# Tuning a minibinder against a Corynebacterium DUF3558 domain-containing protein

Target sequence: MVIGPFDPEEVKHNLFDPCTEISDAEFAAAGLVKSEVQPEPRVLSDRFIVTCAIEGEDPYTETLLVTNAAPKSVILSTSQQFNSHSAQVPEIFAFGPPNGGTEMCDVAIETKRGTFSASVFTYRASGDVTDLCAKAADTLGKLYLVG

Starting 94-residue minibinder: GILLSPLKRLIEDEGKEIQVVPLSVIFDYSPDDPNLDADLEEVKEEVREAFEEVEDYDEDFLERQLENLDMIVEALKGFDEDFILIYTFPVRRR

Predicted structure:
Amino acid sequence: MVIGPFDPEEVKHNLFDPCTEISDAEFAAAGLVKSEVQPEPRVLSDRFIVTCAIEGEDPYTETLLVTNAAPKSVILSTSQQFNSHSAQVPEIFAFGPPNGGTEMCDVAIETKRGTFSASVFTYRASGDVTDLCAKAADTLGKLYLVG
Amino acid sequence: GILLSPLKRLIEDEGKEIQVVPLSVIFDYSPDDPNLDADLEEVKEEVREAFEEVEDYDEDFLERQLENLDMIVEALKGFDEDFILIYTFPVRRR
């Protein structure tokens, strides 16, 4: 994971795959475990599309690691920005659904190989977006410390 | 194009086994073929079908996600570069 400006040419041919490029040892050091059930990888326009489901400690809250082949400016044009902070990764930004829903929060960092995020959401009827954003930021911060 | 990528899994909630379906909608945008309207309508139907497989799904939440997809596609019009954007949301129950 390389913090830096989004590079369209690098992303086109070398999108970061969190499910294969983060080792089991790195996940364990961050206190995370990959789910045994993962989405099937997809290839669109010769780009590999990957999300990575993370085993939850909480049965009603899910975490996905996502790498967007899109820069921060595109993401924020299509979403609502929330406030979030991480001492480990001060470059993070938080965002959610464009209509402002409270059931999910993504926290992301722009890298040369894509915009890498932790997406945290709840299956229960009520959620606290502040807690979801905090969990997402913590997840991303832990991954960055080990890498 | 626009694609739906569901991840179906089973979890235990209060002694019951329930199916949990996180949905990832993948927007593959190119300024060379910027019209996503037909793909959007097809994906919205697929999303609706995914929610309808879940007993007691949250209809209001579904409608808000369909509006979110509309808002995302409208916001994508006019970009001058290729990108792939992923929007993920749960299939929520009432």

The site combines hydrophobic target strands (Leu44, Ile49, Val66, Phe121), a helix (Val74 to Thr78) and loops bearing Pro39, Tyr60, Pro98, Glu103 and Tyr123. Three binder strands and the binder's second helix cover most of it. All structures and binding verdicts here are predictions from a modeled interface, not measurements.

Each mutant is compared with the parent sequence, the best design so far, and its mutations are kept only if it is favored. Mutated residues belong to the binder and their contact partners to the target; other binder residues are labelled as such.

## Mutant 1

Q: Ile26, in the second strand, rests against Leu44 and Ile49, while loop residue Phe79 covers Val74 and Ser77. What do Ile26→Met and Phe79→Leu do?

A: Predicted binding is about the same. Met26 keeps both partners, and Leu79 holds Val74 but loses Ser77. Both positions remain hydrophobic, which probably preserves the useful packing.

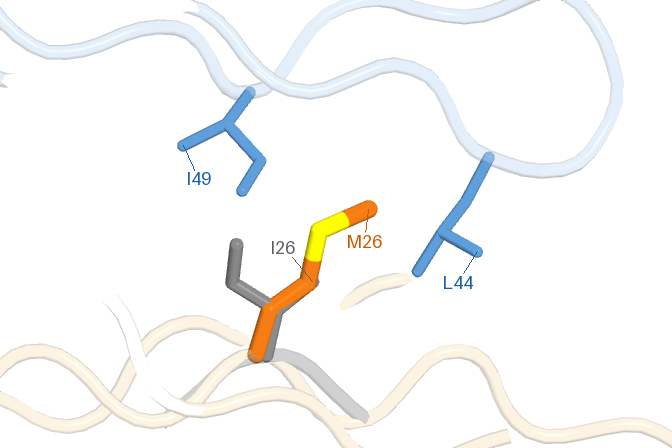
Ile26→Met beside target Leu44 and Ile49, with the old side chain gray, the new one orange and target residues blue. In every panel, a dashed line is a polar contact in that particular model; the description keeps to bonds found in a majority of the models.

## Mutant 2

Q: Asp28 touches Leu44 and hydrogen-bonds to Ser45; Phe89, in the third strand, meets Met104. How do Asp28→Glu and Phe89→Tyr fare?

A: The pair is predicted to weaken binding. Glu28 retains the aspartate's contacts, but Tyr89 has no steady partner. Its added hydroxyl may suit the nonpolar methionine poorly, though either mutation could be responsible.

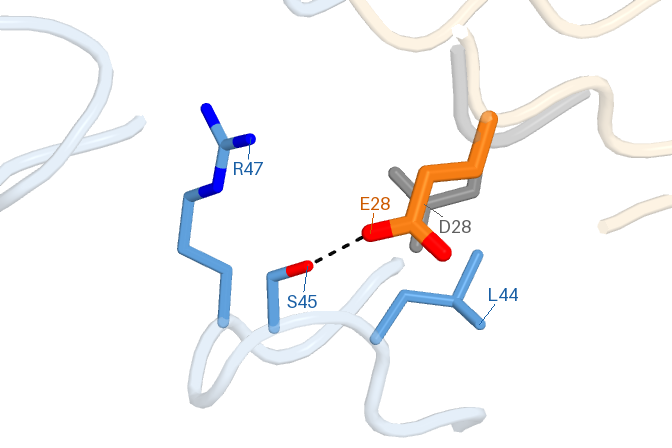
Asp28→Glu near target Leu44, Ser45 and Arg47.

## Mutant 3

Q: Val21, in the second strand, only grazes Tyr123, and helical Ala75 sits against Thr78. What follows from Val21→Thr and Ala75→Gly?

A: The calculation favors this mutant, which becomes the parent sequence. Thr21 still just brushes Tyr123, Gly75 lightly touches Ser77 and Thr78, and binder Asn68 gains Pro97. Removing a methyl group might let the helix settle differently, but the contacts do not clearly explain the gain.

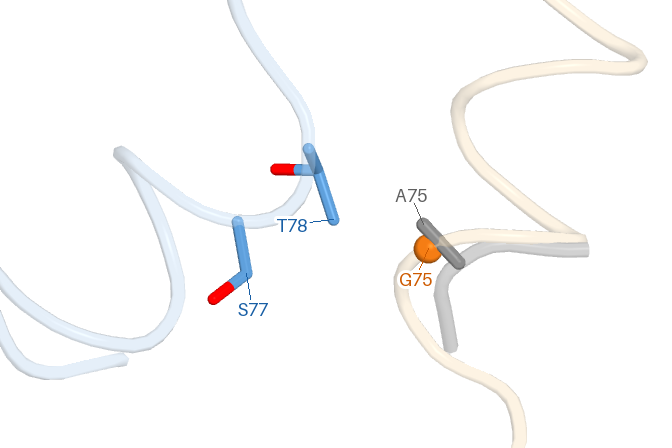
Ala75→Gly beside target Ser77 and Thr78.

## Mutant 4

Q: Helical Met71 lies on Pro98 and Asn99. Ile84, in the third strand, contacts Arg47 and Ile49 and pairs its backbone with Ala69. Do Met71→Tyr and Ile84→Tyr help?

A: They are predicted to destabilize the complex. Tyr71 keeps its partners. Tyr84 hydrogen-bonds to the Val50 backbone but loses Arg47, while binder Ile86 loses Ile49 and binder Asn68 loses a hydrogen bond to Asn99. The larger rings may disturb neighboring contacts.

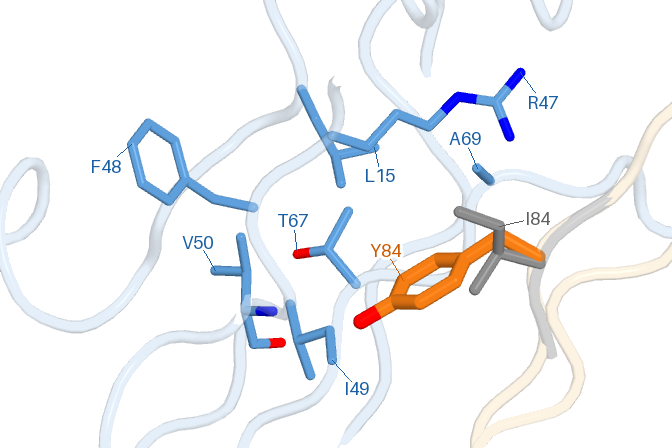
Ile84→Tyr among target Arg47, Ile49, Val50 and Ala69.

## Mutant 5

Q: Ile11, in the first strand, touches Tyr60, and Met71 spans Pro98 and Asn99. What comes of Ile11→Val with Met71→Gln?

A: The mutant scores level with the parent sequence. Val11 shifts to Pro59 and Gln71 keeps only Pro98. Binder Asp13 and Ile18 pick up Pro59 and Tyr60, respectively, perhaps offsetting the losses.

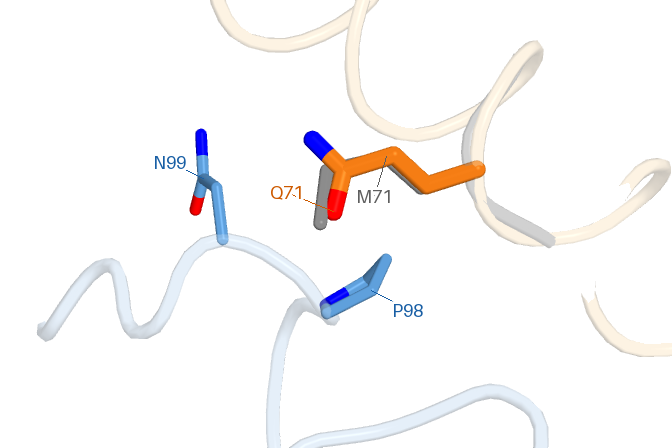
Met71→Gln beside target Pro98 and Asn99.

## Mutant 6

Q: Leu7, in the first strand, lies along Val37, Gln38 and Pro39. Pro22, in the second, meets Glu62, Phe121 and Tyr123. What about Leu7→Tyr and Pro22→Ala?

A: Together they are predicted to strengthen binding, and both pass into the parent sequence. Tyr7 keeps the leucine's partners, reaches Ala53 and hydrogen-bonds to the Val37 backbone. Ala22 retains both aromatic partners but loses Glu62, and binder Ser5 gains a hydrogen bond to Arg42.

Tyrosine plausibly suits a loop offering both nonpolar surface and exposed backbone, while alanine restores a backbone NH to the strand. Their contributions cannot be separated.

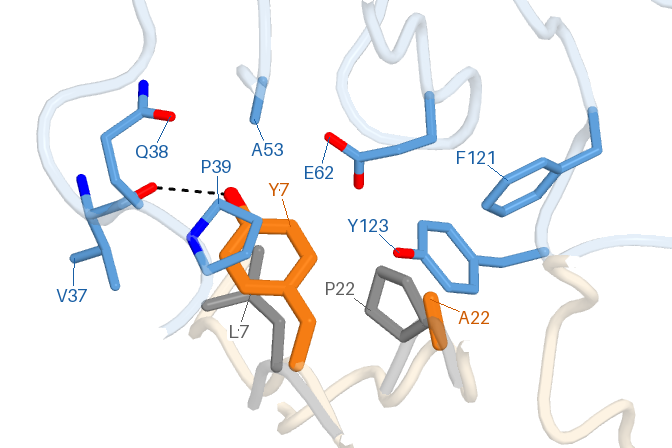
Leu7→Tyr and Pro22→Ala with target Val37, Gln38, Pro39, Ala53, Glu62, Phe121 and Tyr123.

## Mutant 7

Q: Asp13, in the first strand, touches and hydrogen-bonds to Tyr60; Ile26 now contacts Arg42 and Leu44. How do Asp13→Met and Ile26→Thr compare?

A: The calculation shows no clear preference. Met13 stays on Tyr60 without the hydrogen bond, and Thr26 keeps only Leu44. A new salt bridge from binder Arg92 to Glu103 may compensate.

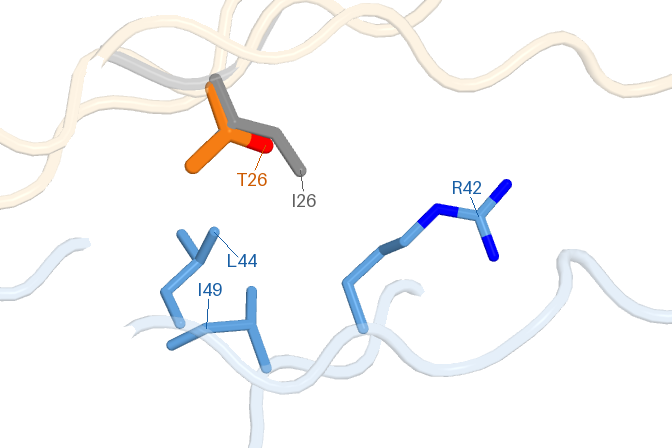
Ile26→Thr near target Arg42, Leu44 and Ile49.

## Mutant 8

Q: Arg9, in the first strand, forms a salt bridge with Glu62 and hydrogen-bonds to the Pro59 backbone. Helical Phe61 leans on Glu103. What happens with Arg9→His and Phe61→Thr?

A: Predicted binding hardly moves. His9 hydrogen-bonds to Glu62 and touches Val37, while Thr61 scarcely reaches Glu103, which binder Arg64 now pairs with. Both acidic target residues still have polar partners, which may suffice.

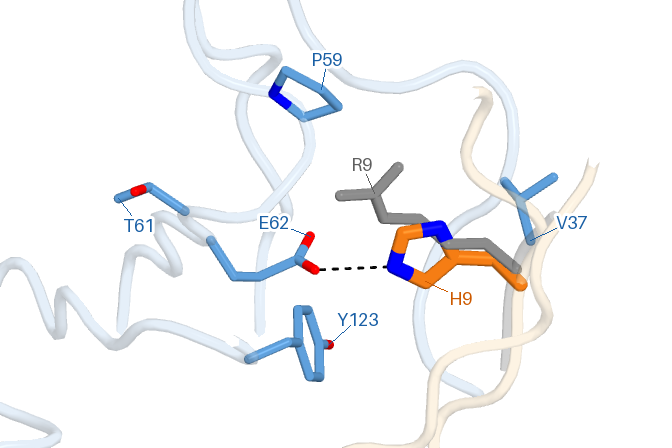
Arg9→His near target Val37, Pro59 and Glu62.

## Mutant 9

Q: Thr21 skims Tyr123, and Asp28 engages Leu44 and Ser45. What is the effect of Thr21→Pro with Asp28→Glu?

A: This mutant scores below the parent sequence. Both new residues keep the old contacts, but binder Tyr7 leaves Val37 and Gln38 and hydrogen-bonds to Glu62. Proline, lacking a backbone NH, may distort the sheet. However, Glu28 also appears in the disfavored mutant 2 and could share the blame.

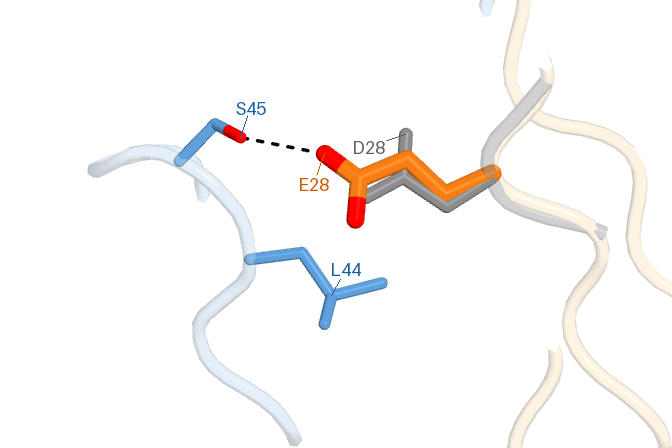
Asp28→Glu beside target Leu44 and Ser45.

## Mutant 10

Q: Val20, in the second strand, contacts Tyr123, and Phe79 covers Val74 and Ser77. Do Val20→Met and Phe79→His change anything?

A: The complex is predicted to be about as stable. Met20 extends to Tyr60 as binder Ala22 loses Tyr123, possibly an even trade. His79 keeps Val74 and hydrogen-bonds to Ser77, so a polar ring appears acceptable here.

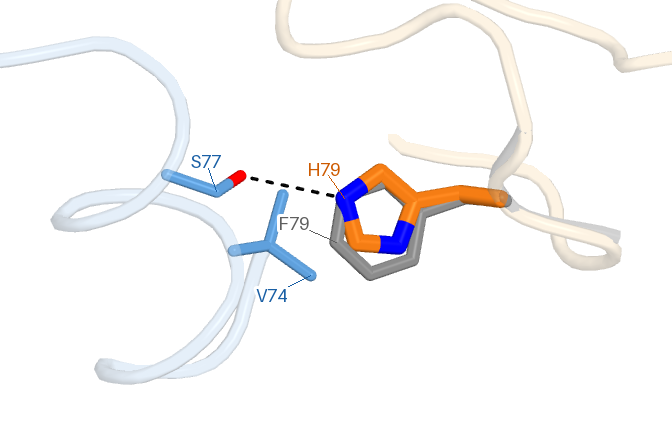
Phe79→His beside target Val74 and Ser77.

## Mutant 11

Q: Phe61 rests on Glu103. Ile86, in the third strand, contacts Ile49 and Val66, and its backbone hydrogen-bonds to target Asn68. How do Phe61→Lys and Ile86→Leu perform?

A: They score on a par with the parent sequence. Leu86 reproduces the isoleucine's contacts. Lys61 forms a salt bridge with Glu103, as does binder Arg92, but binder Gln65 loses its hydrogen bond there. The cost of displacing water may cancel the charge pairing.

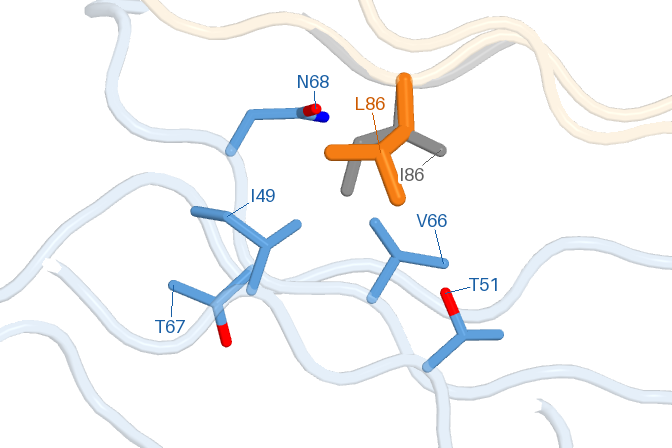
Ile86→Leu among target Ile49, Val66 and Asn68.

## Mutant 12

Q: Asp13 hydrogen-bonds to Tyr60, and helical Ile72 touches Pro98. What results from Asp13→Val and Ile72→Asn?

A: The mutant is predicted to bind about as well. Val13 lies against Pro59 and Tyr60, while Asn72 leaves Pro98 to hydrogen-bond with the Thr78 backbone. One position trades a polar contact for packing and the other does the reverse, perhaps balancing out.

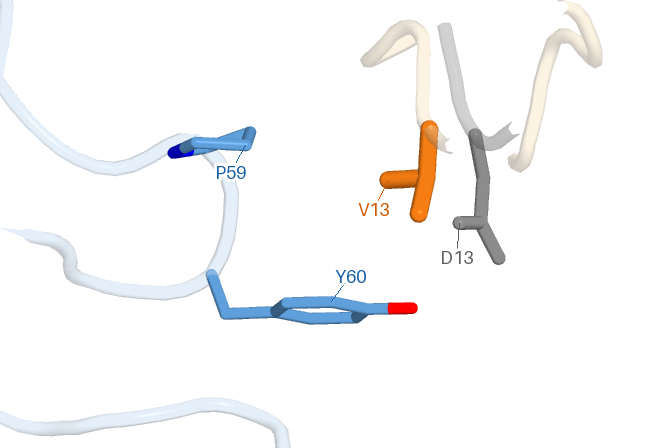
Asp13→Val beside target Pro59 and Tyr60.

## Mutant 13

Q: In the second helix, Phe61 meets Glu103 and Glu67 only brushes Asn99. What do Phe61→Met and Glu67→Ala bring?

A: No real difference in binding is predicted. Met61 still touches Glu103, and Ala67 has no steady partner. With threonine and lysine also tolerated at 61, the aromatic ring seems dispensable.

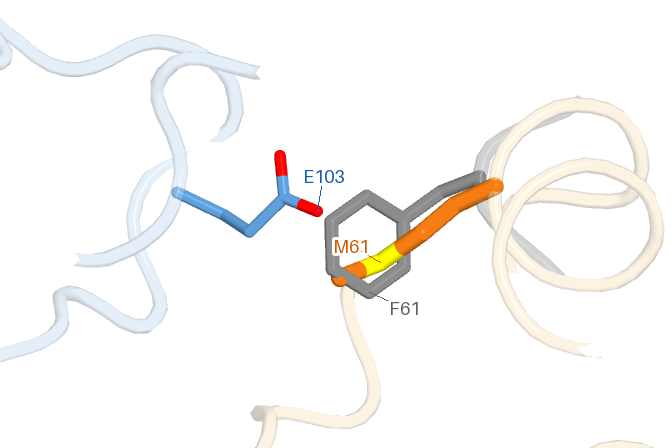
Phe61→Met beside target Glu103.

## Mutant 14

Q: Glu12, in the first strand, grazes Pro59 and Tyr60, while Met71 lies on Pro98 and Asn99. How does the complex respond to Glu12→Arg and Met71→Ser?

A: Its predicted stability is essentially unchanged. Arg12 stays at the fringe near Pro59, which probably explains why reversing the charge is tolerated. Ser71 keeps Pro98 and hydrogen-bonds to Asn99, suggesting that bulk is unnecessary here.

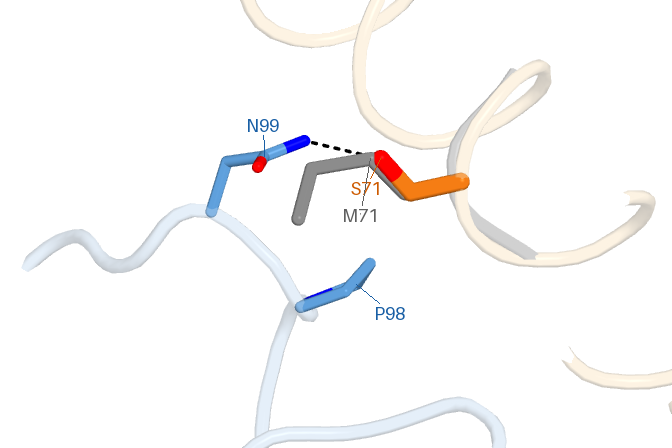
Met71→Ser beside target Pro98 and Asn99.

## Mutant 15

Q: Helical Arg64 lightly touches Asn99 and Glu103. Leu85, in the third strand, contacts target Asn68, Ala70 and Thr78. Where do Arg64→Lys and Leu85→Ile lead?

A: The calculation rates the mutant about equal to the parent sequence. Lys64 just reaches Asn99, and Ile85 settles against Ala70 and Ile75. Both preserve their chemical character, so a modest reshuffling of contacts probably costs little.

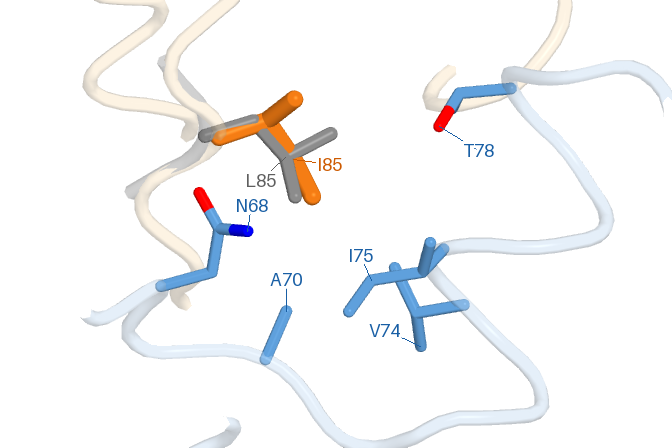
Leu85→Ile among target Asn68, Ala70, Ile75 and Thr78.

## Mutant 16

Q: In the third strand, Thr88 meets Leu64 and Phe121, and Pro90 meets Phe121 and Tyr123. What is expected of Thr88→Ser and Pro90→Phe?

A: Predicted binding stays much as it is. Ser88 loses Leu64, whereas Phe90 adds Glu62 and Thr122. Binder Tyr7 swings from Val37 to Glu62, so the ring's wider coverage may be offset by losses elsewhere.

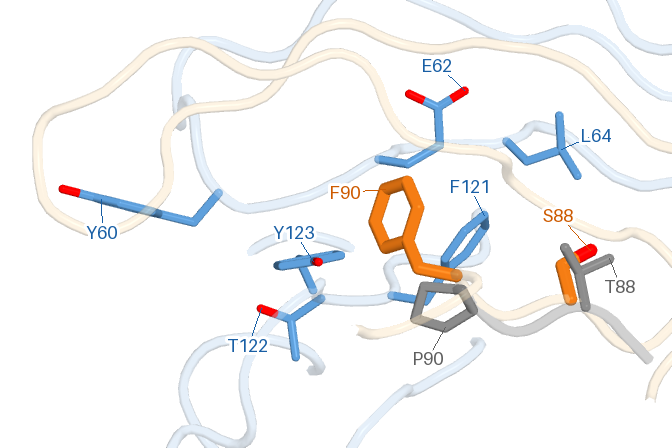
Pro90→Phe and Thr88→Ser with target Glu62, Leu64, Phe121, Thr122 and Tyr123.

## Mutant 17

Q: Val20 touches Tyr123, and Phe79 rests on Val74 and Ser77. How does Val20→Met fare alongside Phe79→Gln?

A: The pair scores neither clearly above nor below the parent sequence. Met20 again reaches Tyr60. Gln79 makes only glancing contact, while the backbone of binder Gly75 hydrogen-bonds to Ser77. Given the leucine and histidine results, position 79 seems undemanding.

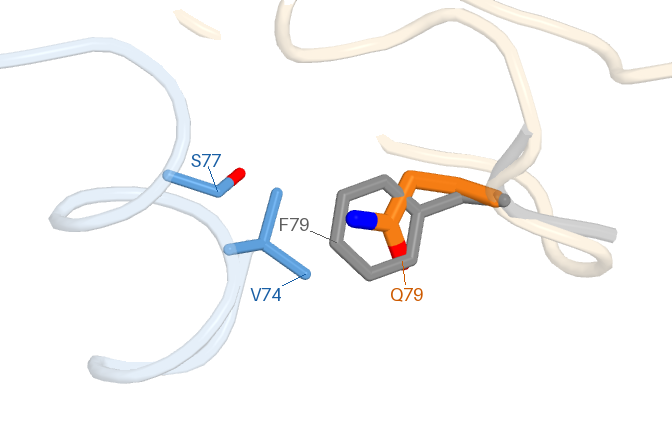
Phe79→Gln beside target Val74 and Ser77.

## Mutant 18

Q: Leu85 contacts target Asn68, Ala70 and Thr78, and nearby Tyr87 lies against Pro97 and Met104. What do Leu85→Gln and Tyr87→Phe do?

A: The calculation finds little to choose between mutant and parent sequence. Gln85 touches Ile75 and hydrogen-bonds to Thr78, possibly making up for lost packing. Phe87 keeps both partners, suggesting that the hydroxyl contributes little.

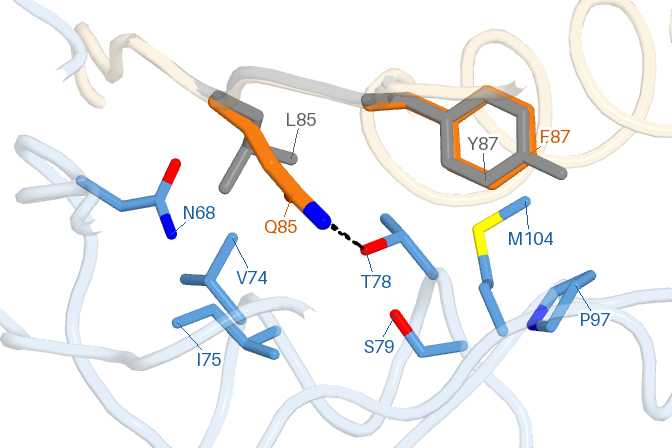
Leu85→Gln and Tyr87→Phe with target Ile75, Thr78, Pro97 and Met104.

## The resulting design

Mutant 6 is the best overall, carrying Leu7→Tyr, Val21→Thr, Pro22→Ala and Ala75→Gly. It is predicted to bind far better than the starting design, with a confidently modeled interface.

Final sequence: GILLSPYKRLIEDEGKEIQVTALSVIFDYSPDDPNLDADLEEVKEEVREAFEEVEDYDEDFLERQLENLDMIVEGLKGFDEDFILIYTFPVRRR

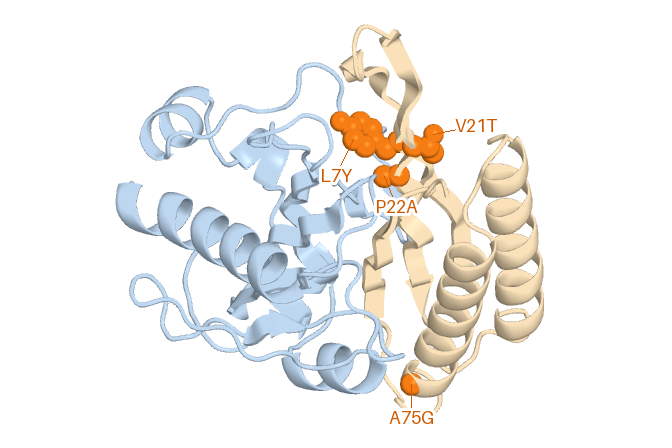
The final complex, with the target pale blue, the binder pale orange and side chains that differ from the start as orange spheres.

## What the target wants

The predictions favor a binder whose third strand runs across the target's hydrophobic surface. Ile84 and isoleucine or leucine at 86 cover Ile49, and their backbones hydrogen-bond to target Ala69 and Asn68. An aromatic ring at 87 meets Pro97 and Met104, while binder positions 88 and 90 cover Phe121.

Around this core, the calculation favors Tyr7 on the target's Val37–Pro39 stretch together with a small Ala22 against Phe121 and Tyr123, and Gly75 near Thr78 together with Thr21. Each pair earns its credit jointly. Arginine or histidine at binder position 9 supplies a partner for Glu62, and binder Asn68 hydrogen-bonds to Asn99.

Binder positions 13, 26, 61 and 79 accept both polar and nonpolar side chains, and 71 accepts glutamine or serine. Extra salt bridges to Glu103 bring no clear predicted gain. The combinations to avoid are tyrosines at both 71 and 84, and Glu28 with either Tyr89 or Pro21. The predictions favor keeping the short Asp28 beside target Ser45 and leaving the strand packing undisturbed.